# Side chain by side chain: a minibinder for 4-amino-4-deoxychorismate lyase

The target was 4-amino-4-deoxychorismate lyase from Clostridiaceae: MYIINGKVQNESIINLDNGFFFGYGVFETILLKGTIPILLKEHLTRLNGSLKKLFIDKCITEEYVLKMISKGHYSDCALKIAVSETNIIITDRKILYKEENYRNGFDVNISNLKRNPYSHTTYIKSLNYYDNLIEKKSSKENGYDEVLFLNTAGKIAEGATTNLFFIKNNKLCTPKMQCGILPGIVRRYIIDILKDIYIVEEGEYVLEDIYNSEGAFLTNSLLGVIRINTIDKKFIIKNNEIDKIREIYMKSLGL

The starting design was a 64-residue minibinder: MRLPQRELDLIRNGDPAYERDVVRIIRDEGSSEAIDIYILILRVRRARRAGDWALVDAHLAEFA

Predicted complex (target, then binder):
Amino acid sequence: MYIINGKVQNESIINLDNGFFFGYGVFETILLKGTIPILLKEHLTRLNGSLKKLFIDKCITEEYVLKMISKGHYSDCALKIAVSETNIIITDRKILYKEENYRNGFDVNISNLKRNPYSHTTYIKSLNYYDNLIEKKSSKENGYDEVLFLNTAGKIAEGATTNLFFIKNNKLCTPKMQCGILPGIVRRYIIDILKDIYIVEEGEYVLEDIYNSEGAFLTNSLLGVIRINTIDKKFIIKNNEIDKIREIYMKSLGL
Amino acid sequence: MRLPQRELDLIRNGDPAYERDVVRIIRDEGSSEAIDIYILILRVRRARRAGDWALVDAHLAEFA
């Protein structure tokens, strides 16, 4: 079921605009716990900031989203909001992650594609999403759960749909924004809630830093926190600190 | 969980030694109870920064 420009409809009929023709639009994926959108304010701050950067004269409010959740009867789902020049699209999908995924952790490979820190689309969750989709699909076909990108300088950037953290020398480490990463909602949230417990470092890192780490994990709005099991079939240390981080994350959001 | 009024007062005022002890227990033991207190500390800090003392007291009342 779709809500398009405020109208509930079964058909996925949209206005043809630059969103369709050129990927000129933005989106957010928001976790609903029951009918409650998790970190809604942060998601909409990012969405509306991106719309301003694209010169799209739309602003999506919390009130509007809450109204649409009620109108669409959305519950316990991944809520997608996509906005182009003439469309506001709201839809849902099932969250397919199971507890066994968290027990096993994610197996990750490395893409040959490089994040470009000098591209607009690197820092915007845009409808121009081809590189992420094809690399994620290729990774999945090869038996991995996620693909990791290096940037054009050979530094760790991000996953196709995730941000990366690792633990080393009592520090919680994550690539800095200038490495060419999407400003992840959960990434920022985790930095903010854990800075009393860990020394948090946003820096430039190479794969060797992860291989020599005391554990690594991925974040996004649907997964929350999930440990990395392997990168290119090399095992990453399993660290109970990541379970503790996940517990803090989940409890702080009522999950 | 219930906290003694003395601890609620320390959280309300942002007592650094109390907050350090909670963090230490999380690091050393991973206590679920210490995590619950830490989350209360974070919520009280946010409310205090916003100047919303009614919300501060509402958060503390959940643990009274």

The site combined helical residues of the target (E42, Y189, I193, K244, E247, I248 and K251 to L253) with loop residues (L39, K195 to I197 and G254). It offered a hydrophobic patch around I193, I197 and I248, with charged side chains nearby. The binder met it with its second and third helices. Below, any residue numbered above 64 is the target's, and lower numbers are the binder's unless labelled otherwise.

All structures and binding outcomes here were computed, and none has been measured. Each trial made one or two substitutions in the parent, meaning the best design up to that point.

## Trial 1: V23K

The binder's V23, on helix 2, rested against the target's D196 and I197. Given V23K, the model expected greatly diminished binding.

The lysine touched the same residues without forming a salt bridge, and the binder's Y38 lost contact with D196. In this setting, it may have brought a charge to the interface without finding a polar partner. The parent was kept.

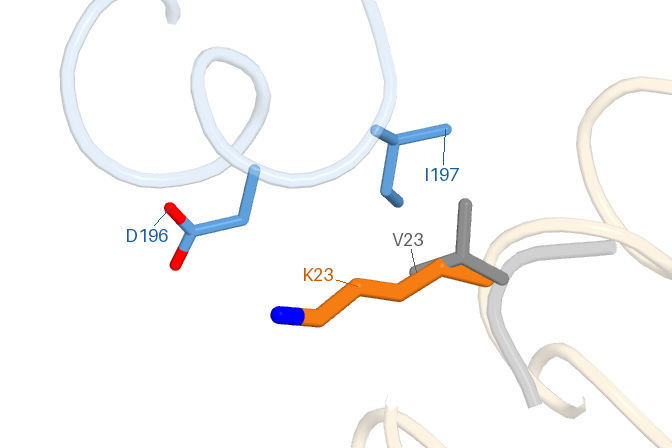
V23K beside the target's D196 and I197, with the old side chain in gray, the new one in orange and target residues in blue. Throughout, dashed lines are the polar contacts of just the one model drawn; a bond that most other predictions lack is treated as absent in the text.

## Trial 2: L42I

L42, on helix 3, lay against the target's I193. The binder with L42I was predicted to roughly match the parent.

Isoleucine kept I193 and also reached S252, while R43 and R46 picked up contacts with S252 and Y189. Against that, S32 and D36 lost their polar links to K251, and V23 left I197. Gains and losses may have cancelled, with either hydrophobic side chain suiting I193. Leucine stayed.

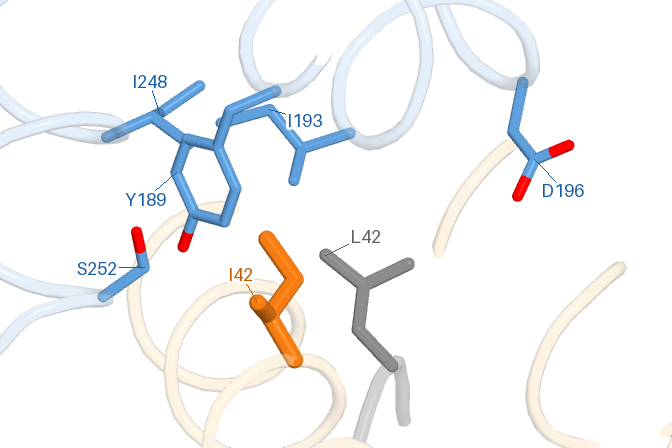
L42I with the target's Y189, I193, D196, I248 and S252.

## Trial 3: Y38N

Y38, on helix 3, hydrogen-bonded to the backbone of the target's I193 and leaned on D196 and I197. Changing it to asparagine brought a large predicted impairment.

N38 only grazed I197. Asparagine can form hydrogen bonds, but it was probably too short to reach that backbone and too small to cover the surface the ring had covered. The substitution was dropped.

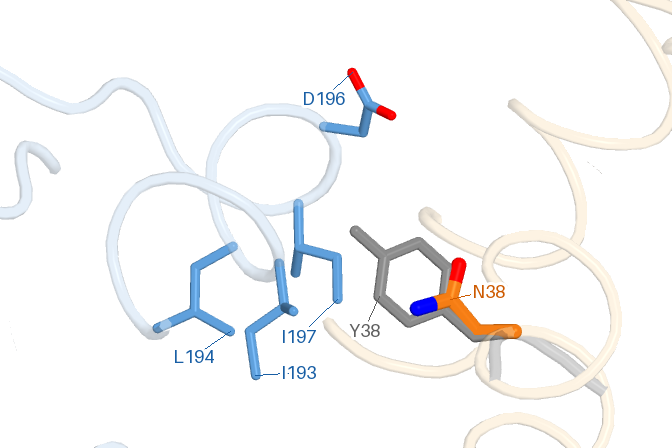
Y38N with the target's I193, L194, D196 and I197.

## Trial 4: R45K

R45, on helix 3, formed a salt bridge with the target's D196. With R45K, predicted affinity stayed about level with the parent's.

Lysine made the same bridge, suggesting that this contact did not depend on arginine's particular shape. With nothing gained, the starting design remained the parent.

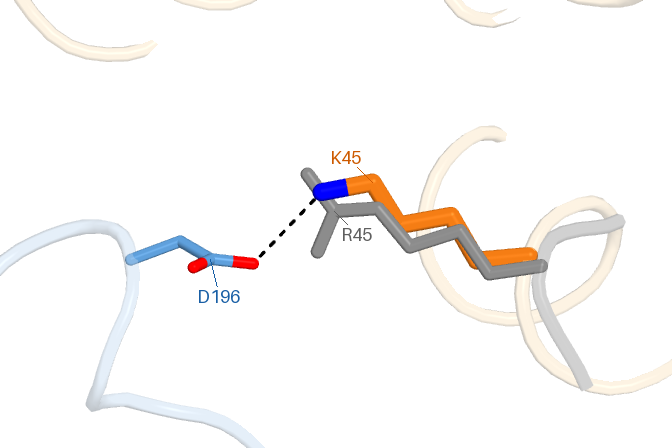
R45K and the target's D196.

## Trial 5: V23K and I39V

V23 sat against D196 and I197, while I39, on helix 3, touched K251 and S252. Given V23K and I39V together, the model expected improved binding.

This time K23 hydrogen-bonded to the backbone of K195 while touching I197, and the binder's R27 gained a hydrogen bond to the backbone of D196. V39 kept only K251, and L42 reached S252. There were costs too: the R45 salt bridge and the S32 bond to K251 disappeared, and D36 came close to the like-charged E247.

V23K alone had fared badly, so the smaller residue at 39 may have let the binder settle where lysine could be useful. I39V was never tried alone, however. Both substitutions passed into the new parent.

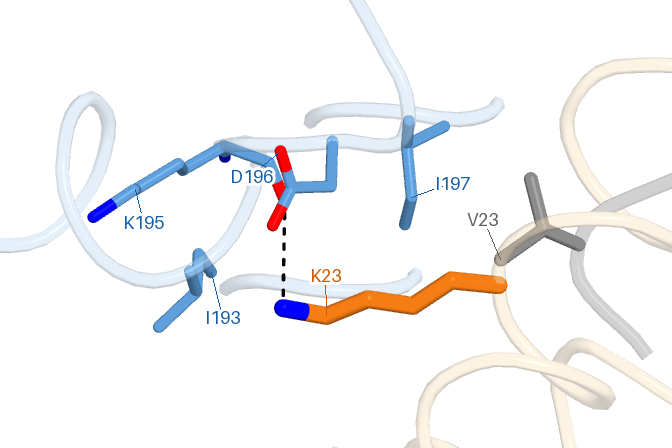
V23K with the target's I193, K195, D196 and I197.

## Trial 6: R27Q

R27, on helix 2, bonded to the backbone of D196 and lay along I197. The binder with R27Q was predicted to fall far short of the parent.

Glutamine bonded to the backbone of I197 instead, and K23 lost its bond to K195. New contacts elsewhere, including a restored bond from S32 to K251, apparently did not compensate. Arginine's reach and charge may have helped hold helix 2 against this target loop, and R27 was retained.

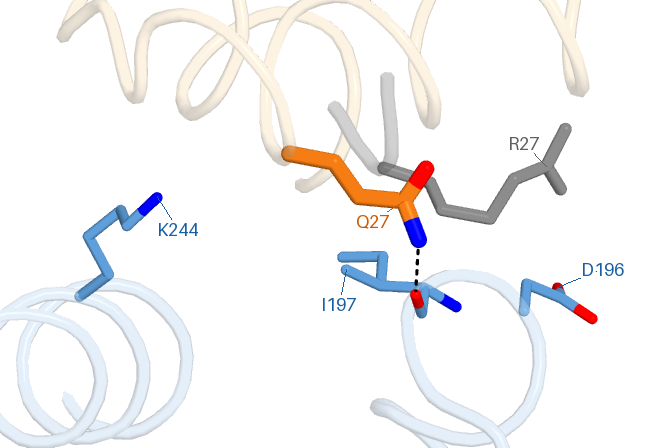
R27Q with the target's D196, I197 and K244.

## Trial 7: D36E

D36, on helix 3, formed a salt bridge with K251 but also sat near the negative E247. Lengthening it to glutamate enhanced predicted binding.

E36 made no persistent contact with the target, giving up both the attraction and the repulsion. Moving the charge away from E247 may have helped, and glutamate generally suits a helix better than aspartate does. The contacts alone did not settle the cause. D36E was carried forward.

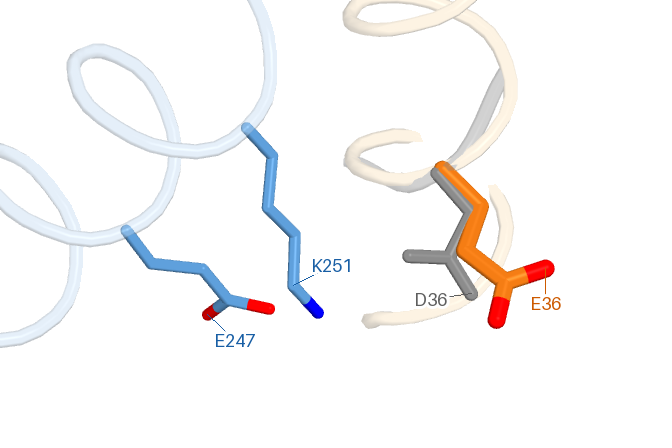
D36E with the target's E247 and K251.

## Trial 8: L42D

In this parent, L42 touched both I193 and S252. With L42D, computed affinity dropped far below the parent's.

Aspartate still met I193 but lost S252, as did the neighbouring R43. Both K23 and R27 lost their bonds to the target loop's backbone. A carboxylate is costly to strip of water beside a hydrophobic side chain, which could explain why isoleucine had been tolerated and aspartate was not. Leucine stayed.

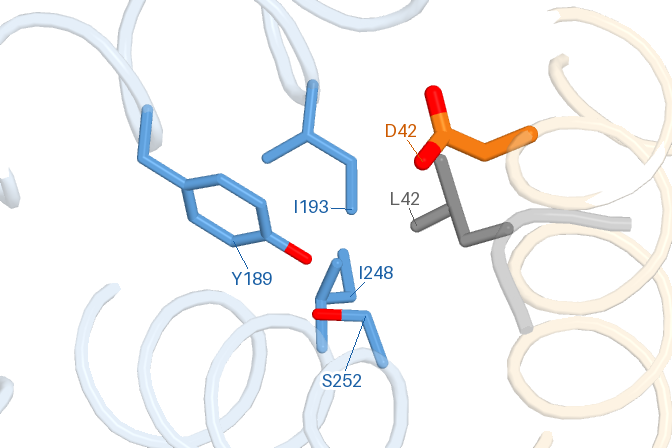
L42D with the target's Y189, I193, I248 and S252.

## Trial 9: V39G

V39 rested against the target's K251. Given V39G, the model expected binding to improve on the parent.

Glycine only brushed K251 and S252, but its neighbours gained contacts: I35 with E247, and E36 with K251. R46 lost L253, and E36 came near E247, so that repulsion was evidently tolerable. Although glycine usually destabilizes helices, removing the side chain may have let helix 3 sit closer to the target. This design became the parent.

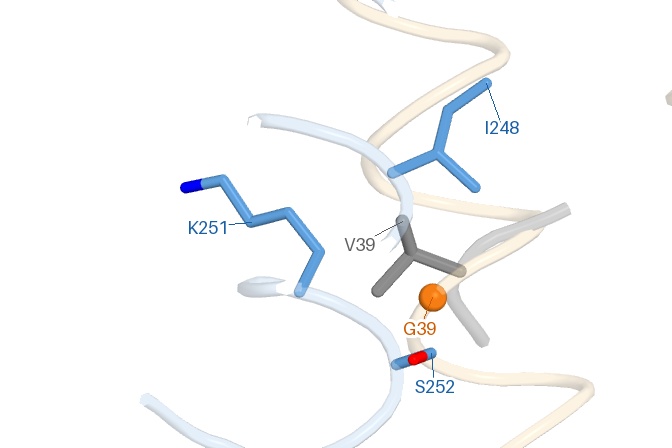
V39G with the target's I248, K251 and S252.

## Trial 10: R27F

R27 still bonded to the backbone of D196 and touched I197. The binder with R27F was predicted to underperform the parent by a wide margin.

Phenylalanine kept the I197 contact but had no donor for the hydrogen bond. K23 also lost its bond to K195, and Y38 lost its side-chain packing with I193. Together with R27Q, this suggested that neither polarity nor bulk alone could replace arginine. The parent was unchanged.

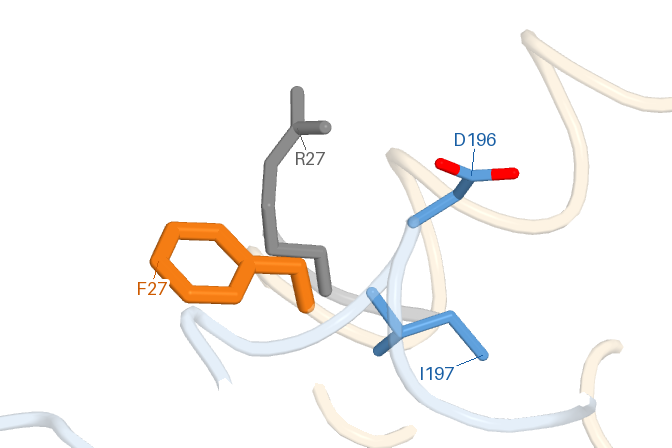
R27F with the target's D196 and I197.

## Trial 11: K23W and E36D

K23 bonded to the backbone of K195, formed a salt bridge with D196 and touched I197. E36 lay against K251 and paired with its charge, close to E247. Applying K23W and E36D led to a severe predicted impairment.

Tryptophan lay against D196 and I197 with neither of lysine's polar links, and R27 lost its hold on both residues. D36 kept the K251 bridge and remained near E247. The weakened grip on the loop was a plausible cause, but E36D also reversed an earlier gain, so the blame could not be divided. Neither was kept.

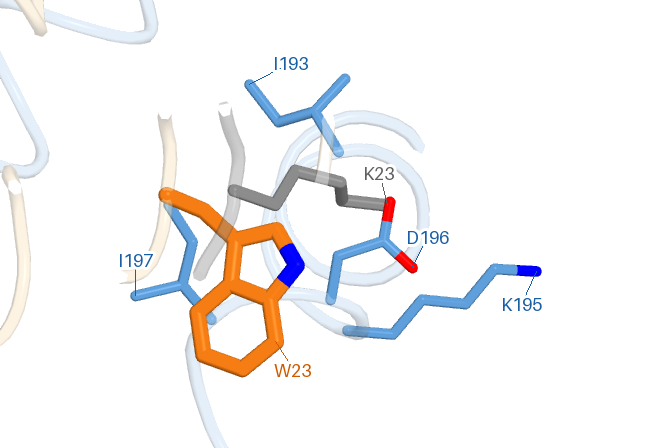
K23W with the target's I193, K195, D196 and I197.

## Trial 12: Y38R

Y38 now touched I193, I197 and I248, as well as bonding to the I193 backbone. Under Y38R, modelled affinity was far lower than the parent's.

Arginine preserved the hydrogen bond but lost the packing against those isoleucines, and K23 let go of the K195 backbone. The bond alone thus seemed insufficient. As with Y38N, the likely loss was the ring's coverage of the hydrophobic patch. Tyrosine stayed.

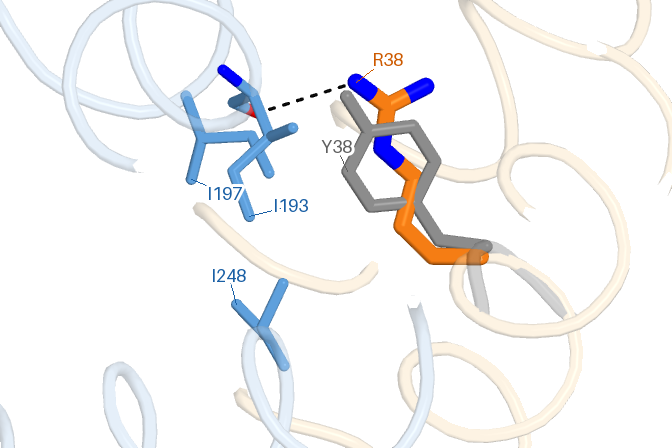
Y38R with the target's I193, I197 and I248.

## Trial 13: G30Q

G30, in the loop between helices 2 and 3, only skimmed the target's K244. Given G30Q, the model expected essentially unaltered binding.

Glutamine made a glancing contact with E241, so the position was probably too peripheral to matter much. K23 lost its bond to K195 here too, a warning against blaming other setbacks on that bond alone. The parent was kept.

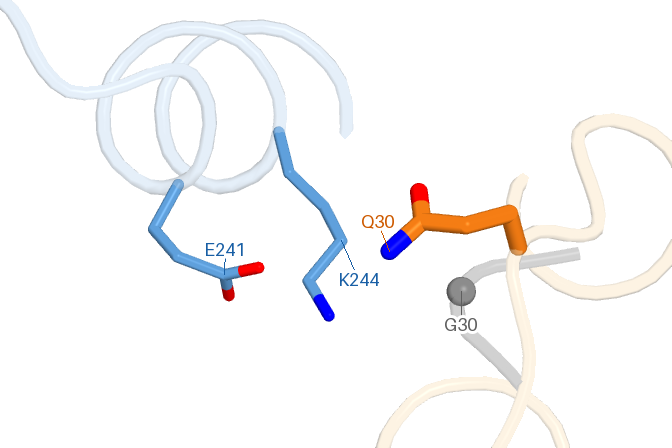
G30Q with the target's E241 and K244.

## Trial 14: I26S and L42Q

I26, on helix 2, touched I197, and L42 touched I193 and S252. The binder with I26S and L42Q was predicted to do far worse than the parent.

The model could not place it on the target with confidence, so no new contacts could be read. Making both hydrophobic residues polar probably removed too much of the interface's nonpolar surface, though their separate effects were unknown. Both substitutions were discarded.

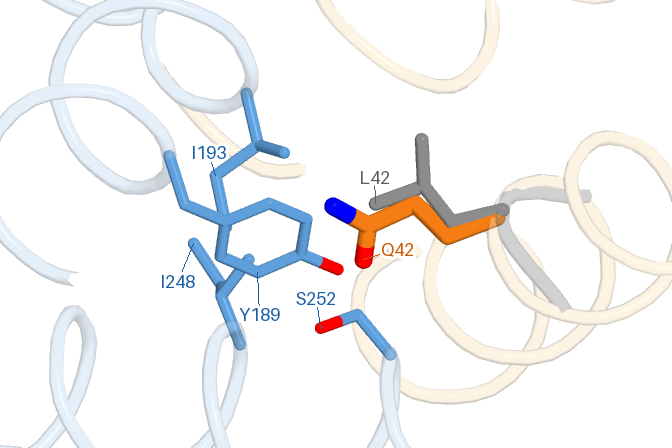
L42Q, with the variant overlaid on the parent's pose, beside the target's Y189, I193, I248 and S252.

## Trial 15: I26F and R46V

I26 lay against I197, while the binder's R46, on helix 3, formed a salt bridge with the target's E42. Introducing I26F and R46V sharply impaired predicted binding.

Phenylalanine reached further, adding K244 and I248, whereas valine had no lasting target contact. K23 and R27 lost their bonds to the loop backbone. The ring may have displaced helix 2, the missing salt bridge may have mattered, or both. The parent stood.

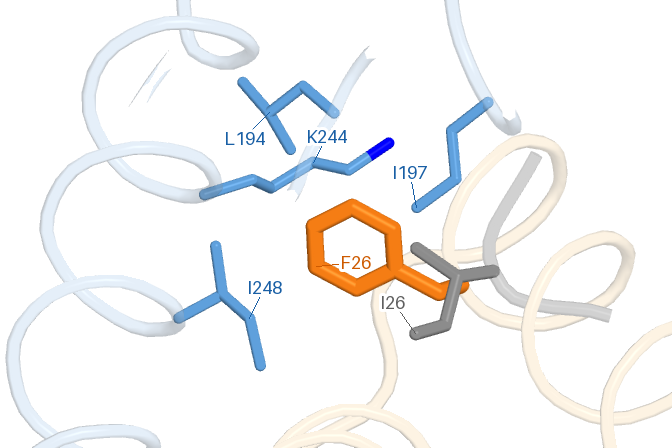
I26F with the target's L194, I197, K244 and I248.

## Trial 16: R43G

R43, on helix 3, hydrogen-bonded to the backbone of K251 and rested on S252. With R43G, predicted affinity fell well below the parent's, a large loss.

Glycine made only faint contact with S252, while K23 lost its K195 bond and Y38 its packing with I193. Arginine had probably anchored the binder near the end of the target's helix, and another glycine may also have loosened helix 3. R43 was retained.

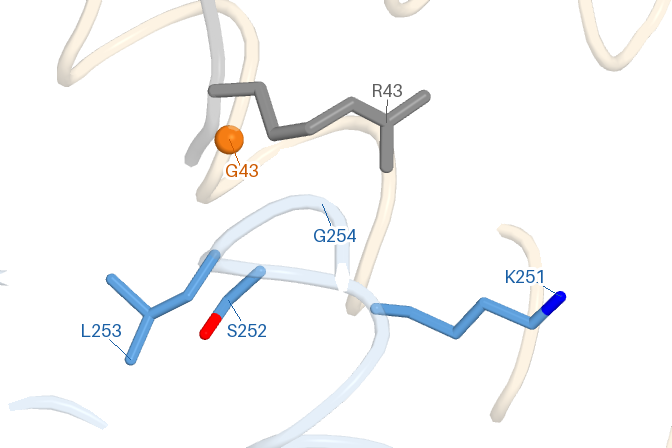
R43G with the target's K251, S252, L253 and G254.

## What this target wants from a binder

The best design overall came from trial 9 and differed from the start by V23K, D36E and I39G. It was predicted to bind far better than the starting design, with a confidently modelled interface.

Its sequence was: MRLPQRELDLIRNGDPAYERDVKRIIRDEGSSEAIEIYGLILRVRRARRAGDWALVDAHLAEFA

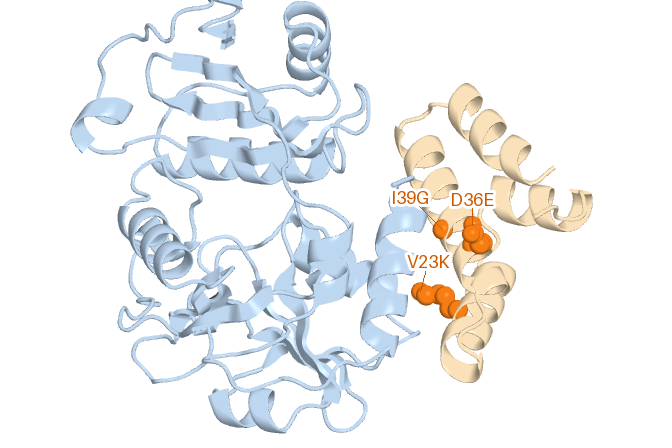
The final complex, with the target in pale blue, the binder in pale orange and side chains that differ from the start as orange spheres.

The predictions favored a hydrophobic centre, with the binder's I26, I35, Y38 and L42 covering the target's I193, I197 and I248. Tyrosine at 38 supplied both a ring and a backbone hydrogen bond. Position 42 accepted leucine or isoleucine, while the support for I26 came only from paired substitutions and I35 was never varied.

Around that centre, they favored long, positive side chains that could reach the target's backbone: R27 to D196, R43 to K251, and K23 to K195, the last only once position 39 had shrunk. R46 paired with the target's E42, though its contribution was not isolated. Glycine was preferred to valine at 39, and glutamate to aspartate at 36. Positions 30 and 45 tolerated the one change tried at each.

The predictions argued against losing the ring at 38, placing an acid at 42, making 26 and 42 polar together, or giving up the arginines at 27 and 43. Extra bulk was no sure gain, as every design with a new aromatic residue on helix 2 was predicted to bind much more weakly.